Nanobody variants against a VRR-NUC domain-containing protein from Bacillota

Target sequence: MGWQSTTKSDPERQVEKYLTDKISNLGGLPWKFTSPGTAGVPDRIIIMNGLICFVELKRPRGGRISDMQQWRIEQLRKQGMKAYVIKNKEEVDYLVEHMMKGNLPE

Starting nanobody, numbered sequentially along the chain: AVQLQASGGGFVQPGGSLRLSCAASGFTYDIYTIGWFRQAPGKEREFVSAISSSGGSTYYADSVKGRFTISRDNSKNTVYLQMNSLRAEDTATYYCAATDGLIRLRRFSKNADYWGQGTQVTVSS

Predicted complex (target, then binder):
Amino acid sequence: MGWQSTTKSDPERQVEKYLTDKISNLGGLPWKFTSPGTAGVPDRIIIMNGLICFVELKRPRGGRISDMQQWRIEQLRKQGMKAYVIKNKEEVDYLVEHMMKGNLPE
Amino acid sequence: AVQLQASGGGFVQPGGSLRLSCAASGFTYDIYTIGWFRQAPGKEREFVSAISSSGGSTYYADSVKGRFTISRDNSKNTVYLQMNSLRAEDTATYYCAATDGLIRLRRFSKNADYWGQGTQVTVSS
């Protein structure tokens, strides 16, 4: 069995780990979100300091959401929730910066 | 996926005005940040302006600030670029572009995922 190193690690997983580590280190809850029987829900619920939002994670290069994921984000927004697509560490930092100020990005 | 269609280009004299339109179609129109870029022959594509998905925030390149106004009408899924006081250096192919990613608006130039076909703007006496 030719085992390669993890240098081809999943870039989306790297962005997700960066998000979950930052939120956890600040005392927030970066929980996985699932809804059995409901396809395309966002990957994570982020709860911190009385704020809640949903996050769909994608890889930095070429990461695109599916049509179903787009539909789910719109459904959440129509219910008055914040839902975001996050593709890199800079976008994670932007979200965290807002949450530390007690608000969420538009 | 979003589909973008730019229109409204044309031939105009210096000091004139044009309004470009970027019609967006697709399942979830109001999740996109949308902006304009331009490219003159032999030059790098440059950022012009961007507008947030809600329309509550706008951002302009210094070269067009005060002359161009970006707006959006989400009921029509259309973003407009009103170009006033046009100059010869505004001559370019103009492209609209979009992203669904969470970005600072001033960073849109690095993060556009979807692109429309260009529309030609020519400013000449």

All structures and effects on binding described here are computed predictions, not measurements.

Step 1. Threonine 99, in the binder's CDR3, is mutated to lysine. The starting design has no reliable placement on the target, so Thr99 has no assignable contacts. The mutation is disfavored by the calculation, and the start remains the working design. The variant's placement is also uncertain, which leaves the result unexplained.

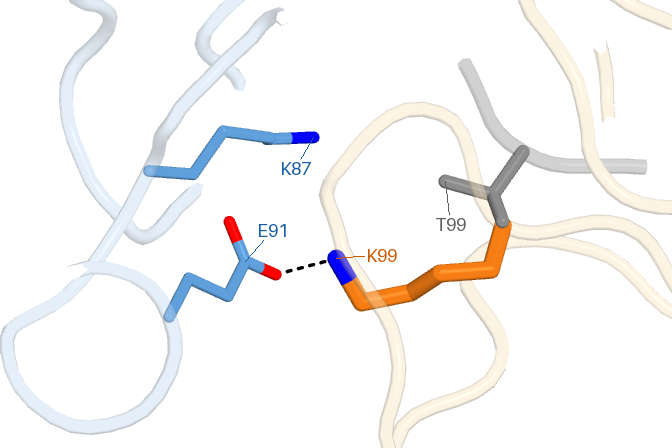
Threonine 99 to lysine, with the old side chain gray, the new one orange, and target residues Lys87 and Glu91 blue. These views use one predicted model apiece and draw its polar contacts as dashes; the text goes by what most predictions agree on, which may be fewer bonds.

Step 2. Threonine 28 to leucine in CDR1 is combined with glycine 101 to asparagine in CDR3. Neither original residue has dependable contacts. The calculation disfavors the pair, and it is dropped. The binder still cannot be placed with confidence, so no structural reason can be given.

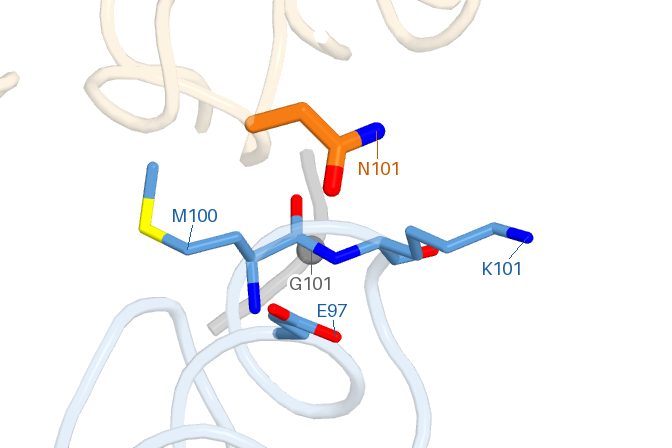
Glycine 101 to asparagine, with the old binder laid onto the new pose beside target Glu97, Met100 and Lys101.

Step 3. Aspartate 30 in CDR1, likewise without a defined partner, is mutated to serine. This is favored by the calculation and becomes the working design. The binder now adopts a confident position, with Ser30 hydrogen bonding to Glu74 on a target helix. A small neutral hydroxyl probably suits this acidic neighbor, which would repel an aspartate.

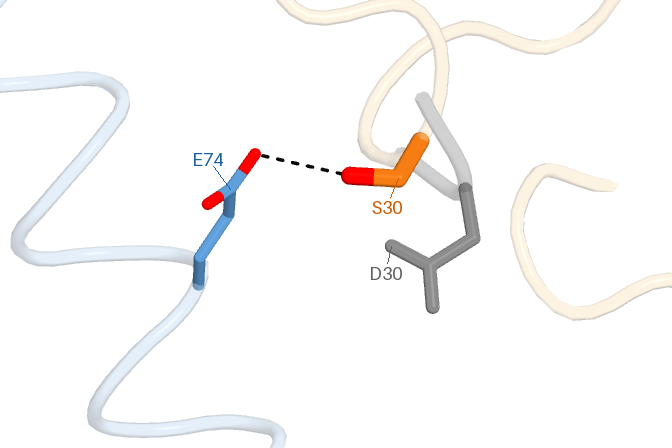
Aspartate 30 to serine, shown with target Glu74.

Step 4. The mutation is serine 52 to arginine, in CDR2, where the serine only grazes Glu106 at the end of the target chain. The calculation favors it, and it is kept. Arg52 lies against Glu106, and its longer reach and positive charge plausibly make it a better partner for the glutamate.

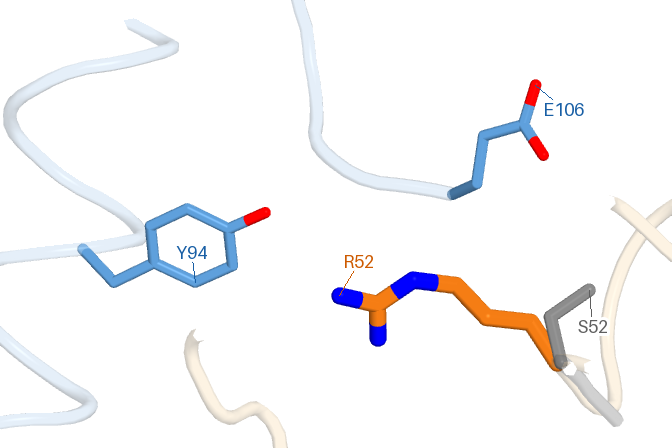
Serine 52 to arginine, shown with target Tyr94 and Glu106.

Step 5. Leucine 102 in CDR3 is mutated to phenylalanine. The leucine nestles among target Tyr84, Ile86, Tyr94, Leu95 and Pro105, while its backbone hydrogen bonds to the Val85 backbone and to Glu91. The mutation is strongly disfavored, so leucine stays. The variant loses its defined placement, which suggests that this hydrophobic pocket cannot accommodate a larger, rigid ring.

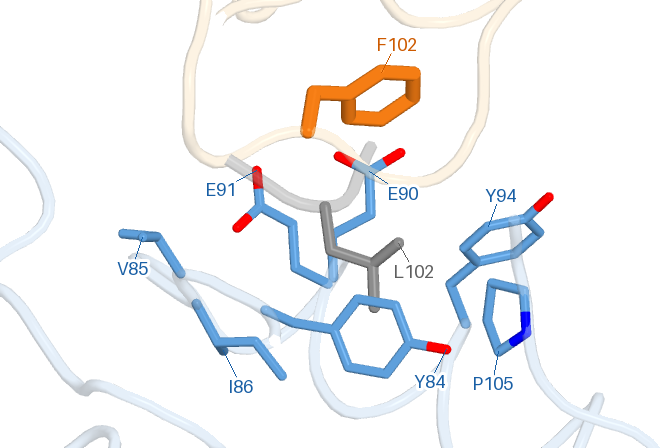
Leucine 102 to phenylalanine, among target residues including Tyr84, Val85, Ile86, Tyr94 and Pro105.

Step 6. CDR1 takes two mutations, threonine 28 to histidine and tyrosine 29 to leucine. The Thr28 backbone hydrogen bonds to target Gln70, and Tyr29 has no consistent target contact. The calculation favors the pair, and both are carried forward. His28 keeps the backbone bond and Leu29 finds no regular partner, but binder Ser54 now rests against target Arg77. The benefit may be indirect, arising from how the loops sit.

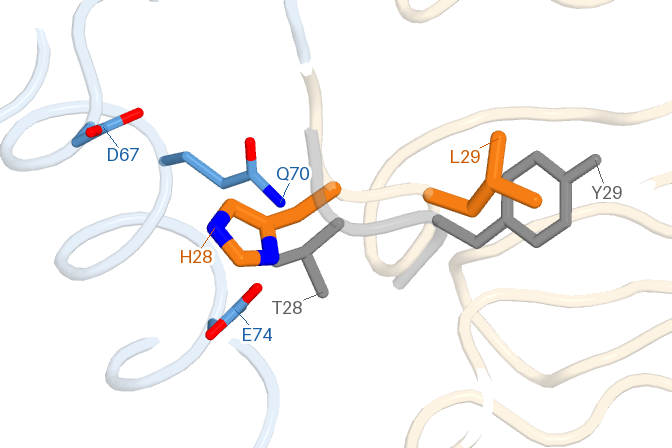
Threonine 28 to histidine and tyrosine 29 to leucine, with target Asp67, Gln70 and Glu74.

Step 7. Histidine 28, whose backbone bonds to target Gln70, is mutated back to threonine. The calculation is essentially indifferent, and the working design retains histidine. Thr28 makes the same bond, as one would expect of a main-chain contact. This points to Leu29 as the likely source of the gain in step 6.

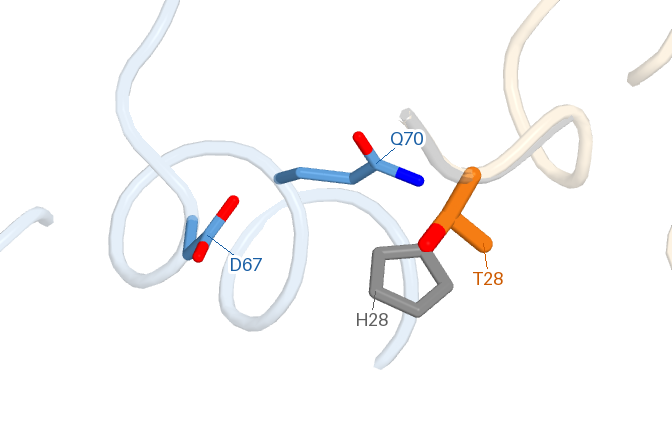
Histidine 28 to threonine, shown with target Asp67 and Gln70.

Step 8. Aspartate 100 to lysine and arginine 104 to tyrosine are made together in CDR3. Asp100 sits against target Val85 and forms a salt bridge with Lys87, while Arg104 lies on target Tyr94 and forms one with Glu97. The pair is strongly disfavored and is discarded. No reliable placement remains. Removing both charge pairs is a plausible cause, though this step cannot apportion the loss.

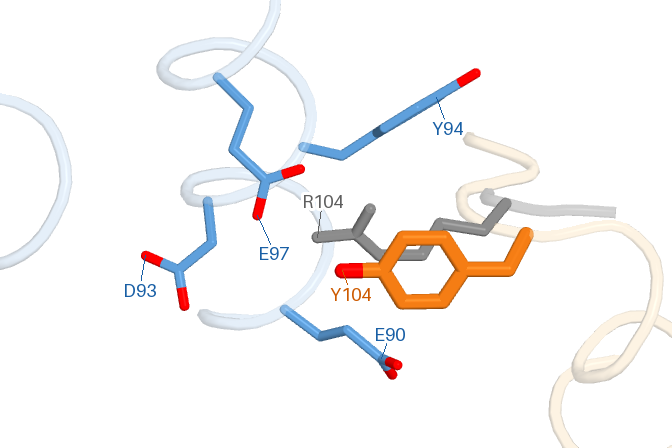
Arginine 104 to tyrosine, with the variant laid onto the earlier pose beside target Glu90, Asp93, Tyr94 and Glu97.

Step 9. Serine 30 to aspartate is paired with arginine 52 to asparagine. In the working design, Ser30 hydrogen bonds to target Gln70 and Glu74, and Arg52 leans on target Glu106. The calculation disfavors this by a wide margin, and neither mutation is kept. Asp30 loses the hydrogen bonds and presses its negative charge against Glu74, Asn52 hardly reaches Glu106, and binder Ser54 leaves target Arg77. The repulsion fits the reading of step 3, although both mutations may contribute.

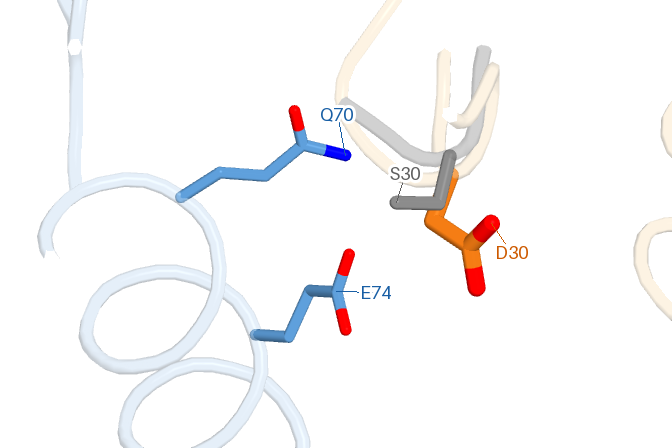
Serine 30 to aspartate, shown with target Gln70 and Glu74.

Step 10. The mutations are glycine 26 to aspartate in CDR1 and aspartate 113 to asparagine in CDR3. The Gly26 backbone hydrogen bonds to target Arg64, and Asp113 forms a salt bridge with target Lys87. Strongly disfavored by the calculation, the pair is set aside. Asp26 has no lasting target contact, and Asn113 holds Lys87 by a hydrogen bond without the charge pairing. Either loss could account for the result.

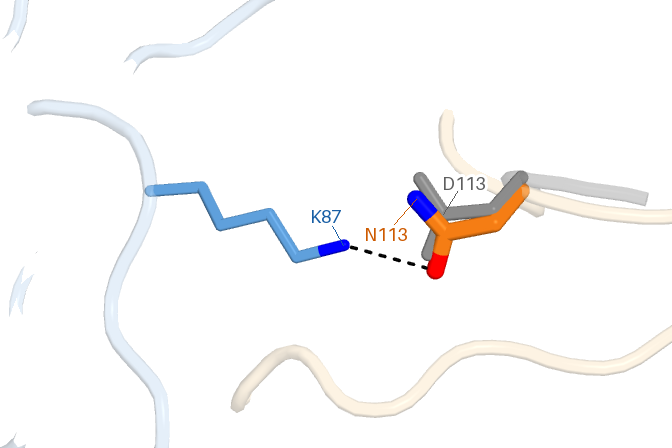
Aspartate 113 to asparagine, shown with target Lys87.

Step 11. Aspartate 100, which touches Val85 on a target strand and pairs with Lys87 in the following loop, is mutated to serine. The calculation disfavors this, and aspartate stays. Ser100 still touches Val85, and binder Thr99 picks up a hydrogen bond to Lys87. That neutral bond apparently does not replace the salt bridge.

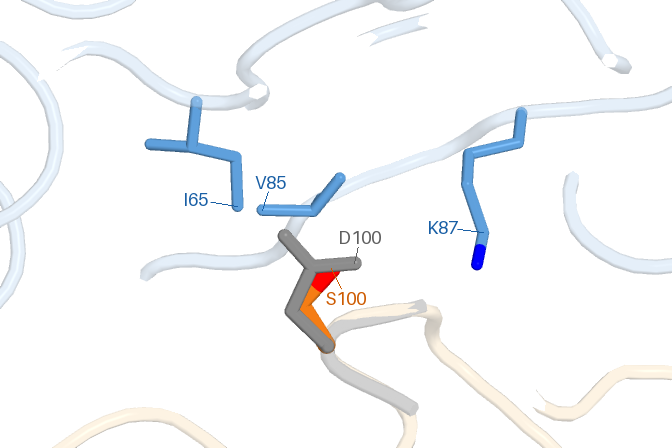
Aspartate 100 to serine, shown with target Ile65, Val85 and Lys87.

Step 12. Aspartate 100 to methionine starts from the same contacts with target Val85 and Lys87. It is disfavored and is not adopted. Met100 spreads across target Arg64, Ile65, Val85 and Lys87, while binder Thr99 and the Asn111 backbone gain hydrogen bonds to Lys87. Broader contact seems to be worth less here than a negative charge beside the lysine.

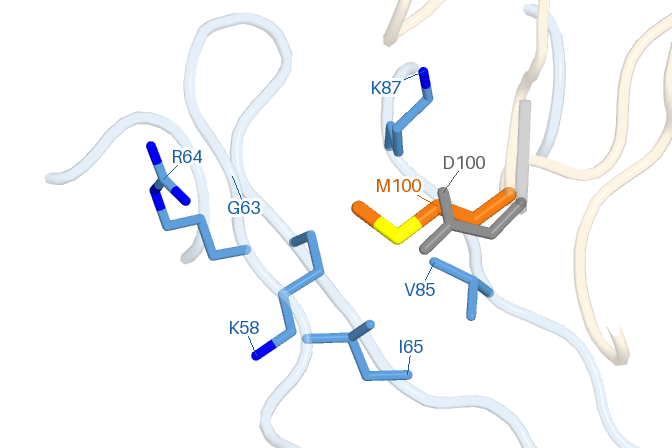
Aspartate 100 to methionine, with target residues including Arg64, Ile65, Val85 and Lys87.

Step 13. Serine 57 to asparagine in CDR2 accompanies aspartate 113 to threonine. Ser57 touches and hydrogen bonds to target Glu106, and Asp113 pairs with target Lys87. The combination is disfavored, leaving the working design unchanged. Asn57 touches Glu106 without the hydrogen bond, which binder Tyr59 now supplies, and binder Ser54 parts from target Arg77. Thr113 offers Lys87 only a hydrogen bond. The lost salt bridge is a plausible cause, shared with step 10, but it is not isolated.

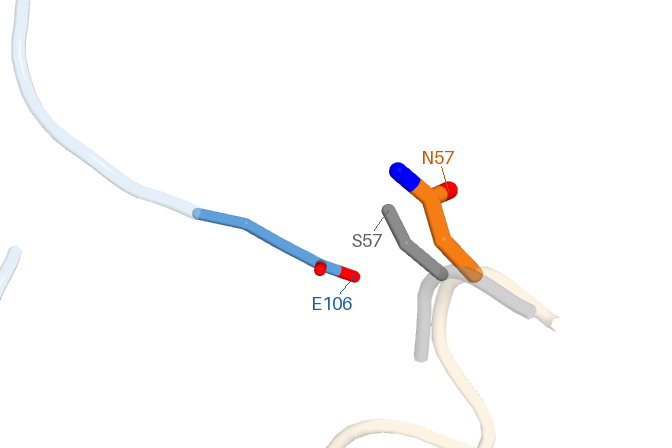
Serine 57 to asparagine, shown with target Glu106.

Step 14. Serine 57 to alanine is combined with tyrosine 114 to phenylalanine in CDR3. Ser57 hydrogen bonds to target Glu106, whereas Tyr114 just brushes target Arg64. The calculation shows no clear preference, and neither mutation is taken up. Ala57 makes only faint contact with Glu106, as does Phe114 with Arg64. The Ser57 hydrogen bond thus appears dispensable, which adds to the suspicion that position 113 matters more in step 13.

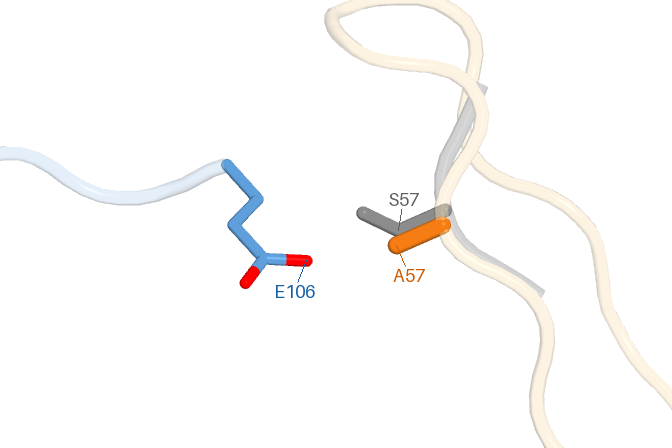
Serine 57 to alanine, shown with target Glu106.

Step 15. Aspartate 100 to lysine is now made alone, replacing the residue that meets target Val85 and Lys87. The calculation disfavors it, and Asp100 is retained. Lys100 lies along target Ile65 and Val85 and hydrogen bonds to the Gly63 backbone, while the backbone of binder Asn111 bonds to Lys87. As with serine and methionine, the missing salt bridge is the likely cost. The larger loss in step 8 suggests that replacing Arg104 does additional harm there.

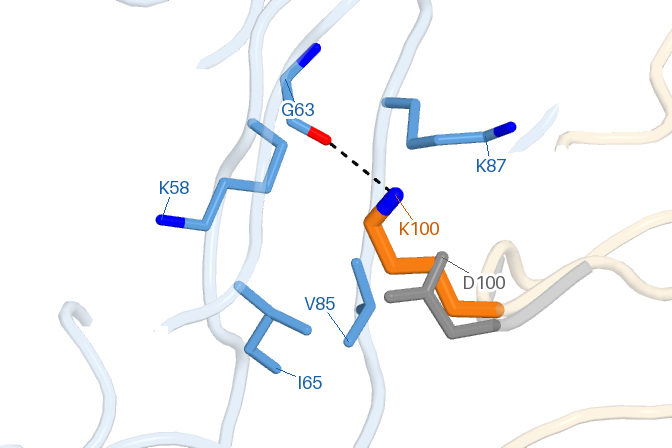
Aspartate 100 to lysine, with target Lys58, Gly63, Ile65, Val85 and Lys87.

Step 16. Serine 30 to isoleucine comes with serine 53 to lysine in CDR2. Ser30 hydrogen bonds to target Gln70 and Glu74, and Ser53 to target Arg77. The calculation strongly disfavors the pair, so both serines stay. Ile30 and Lys53 touch Glu74 and Arg77, respectively, without those bonds, and binder Ser54 loses Arg77. Lys53 bonds to the backbone of target Glu106, and binder Tyr59 also bonds to that residue. This polar helix face probably prefers small hydroxyl side chains, but the two effects cannot be separated.

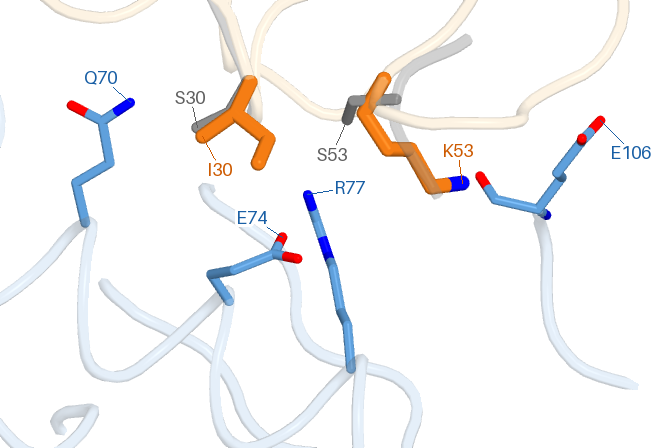
Serine 30 to isoleucine and serine 53 to lysine, with target Gln70, Glu74, Arg77 and Glu106.

Step 17. Isoleucine 103, a CDR3 residue resting against Glu91 on a target helix, is mutated to methionine. The change is disfavored by the calculation and is dropped. Met103 touches the same glutamate, so the contacts do not explain the difference. A side chain that branches near the backbone may hold the loop more steadily than flexible methionine.

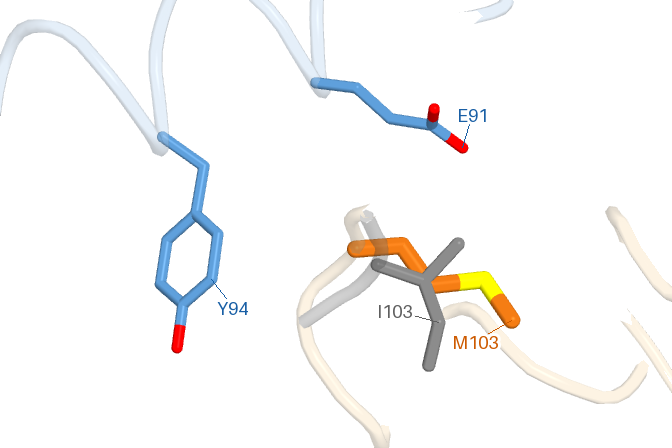
Isoleucine 103 to methionine, shown with target Glu91 and Tyr94.

Step 18. Isoleucine 34 to methionine in CDR1 is made alongside isoleucine 103 to valine. Ile34 has no regular contact with the target, and Ile103 rests on target Glu91. The calculation favors the pair, and both enter the working design. Met34 also lacks a target partner, and Val103 only skims Glu91 and Tyr94, so the contacts offer no clear explanation. Valine keeps the branching with less bulk, and methionine may adjust the binder's internal packing, but neither can be credited alone.

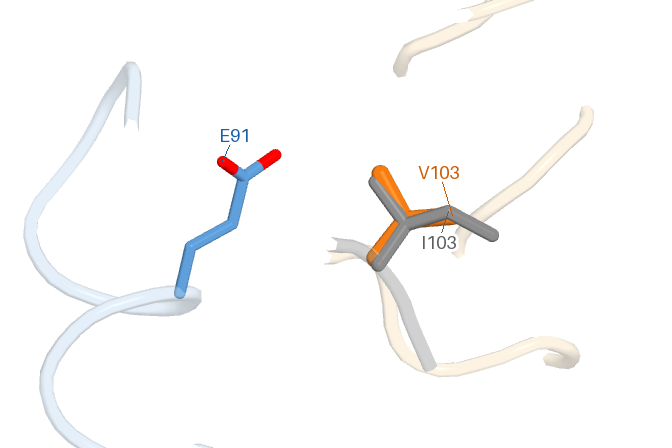
Isoleucine 103 to valine, shown with target Glu91.

Step 19. Tyrosine 32 in CDR1, in marginal contact with target Gln70, is mutated to serine. This is strongly disfavored, and tyrosine remains. Ser32 has no stable target contact, and its neighbors' contacts shift: binder Ser30 loses its bonds to target Gln70 and Glu74, binder Ile31 leaves Gln70, and binder Leu29 comes against Glu74. The aromatic ring probably supports the shape of CDR1, despite touching so little of the target itself.

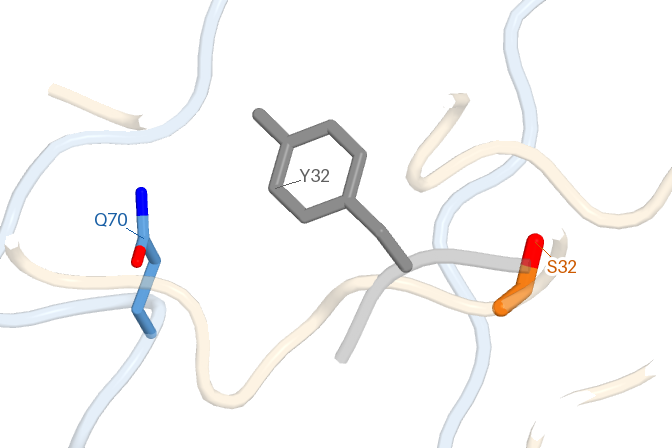
Tyrosine 32 to serine, shown with target Gln70.

The best design overall is the one from step 18, which the calculation strongly favors over the start and models with a confident interface. It carries threonine 28 to histidine, tyrosine 29 to leucine, aspartate 30 to serine, isoleucine 34 to methionine, serine 52 to arginine and isoleucine 103 to valine.

Final sequence: AVQLQASGGGFVQPGGSLRLSCAASGFHLSIYTMGWFRQAPGKEREFVSAIRSSGGSTYYADSVKGRFTISRDNSKNTVYLQMNSLRAEDTATYYCAATDGLVRLRRFSKNADYWGQGTQVTVSS

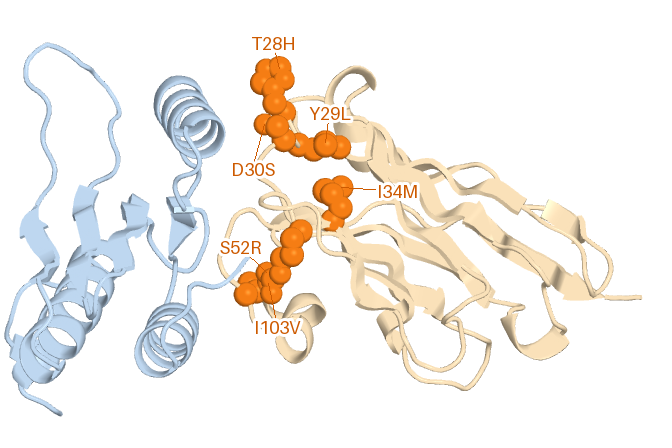
The whole final complex, with the target pale blue, the binder pale orange, and side chains that differ from the start as orange spheres.

Against this target, the predictions favor a CDR3 with a hydrophobic anchor surrounded by complementary charges. Binder Leu102 fills the pocket formed by target Tyr84, Ile86, Tyr94, Leu95 and Pro105, and pairs its backbone with the strand at Val85. Aspartates at binder positions 100 and 113 meet target Lys87, while binder Arg104 and the untested Arg107 form salt bridges with target Glu97 and Glu90, respectively. A compact branched residue appears to suit position 103.

In the other loops, the predictions favor small polar residues facing the target helix, with binder Ser30 at Gln70 and Glu74, and binder Ser53 and Ser54 at Arg77. Binder Ile31 lies against target Ile65, Gln70 and Ile73, and the backbones of binder Gly26 and His28 bond to target Arg64 and Gln70. Arginine is preferred at position 52, where it hydrogen bonds to target Tyr94 in the final model. Binder Leu29 and Tyr32 seem to help indirectly, whereas positions 28, 57 and 114 tolerate some change.

The predictions argue against phenylalanine at 102, an acidic or bulky residue at 30, and loss of the ring at 32. They also disfavor giving up a salt bridge to target Lys87, even when the replacement touches more of the target.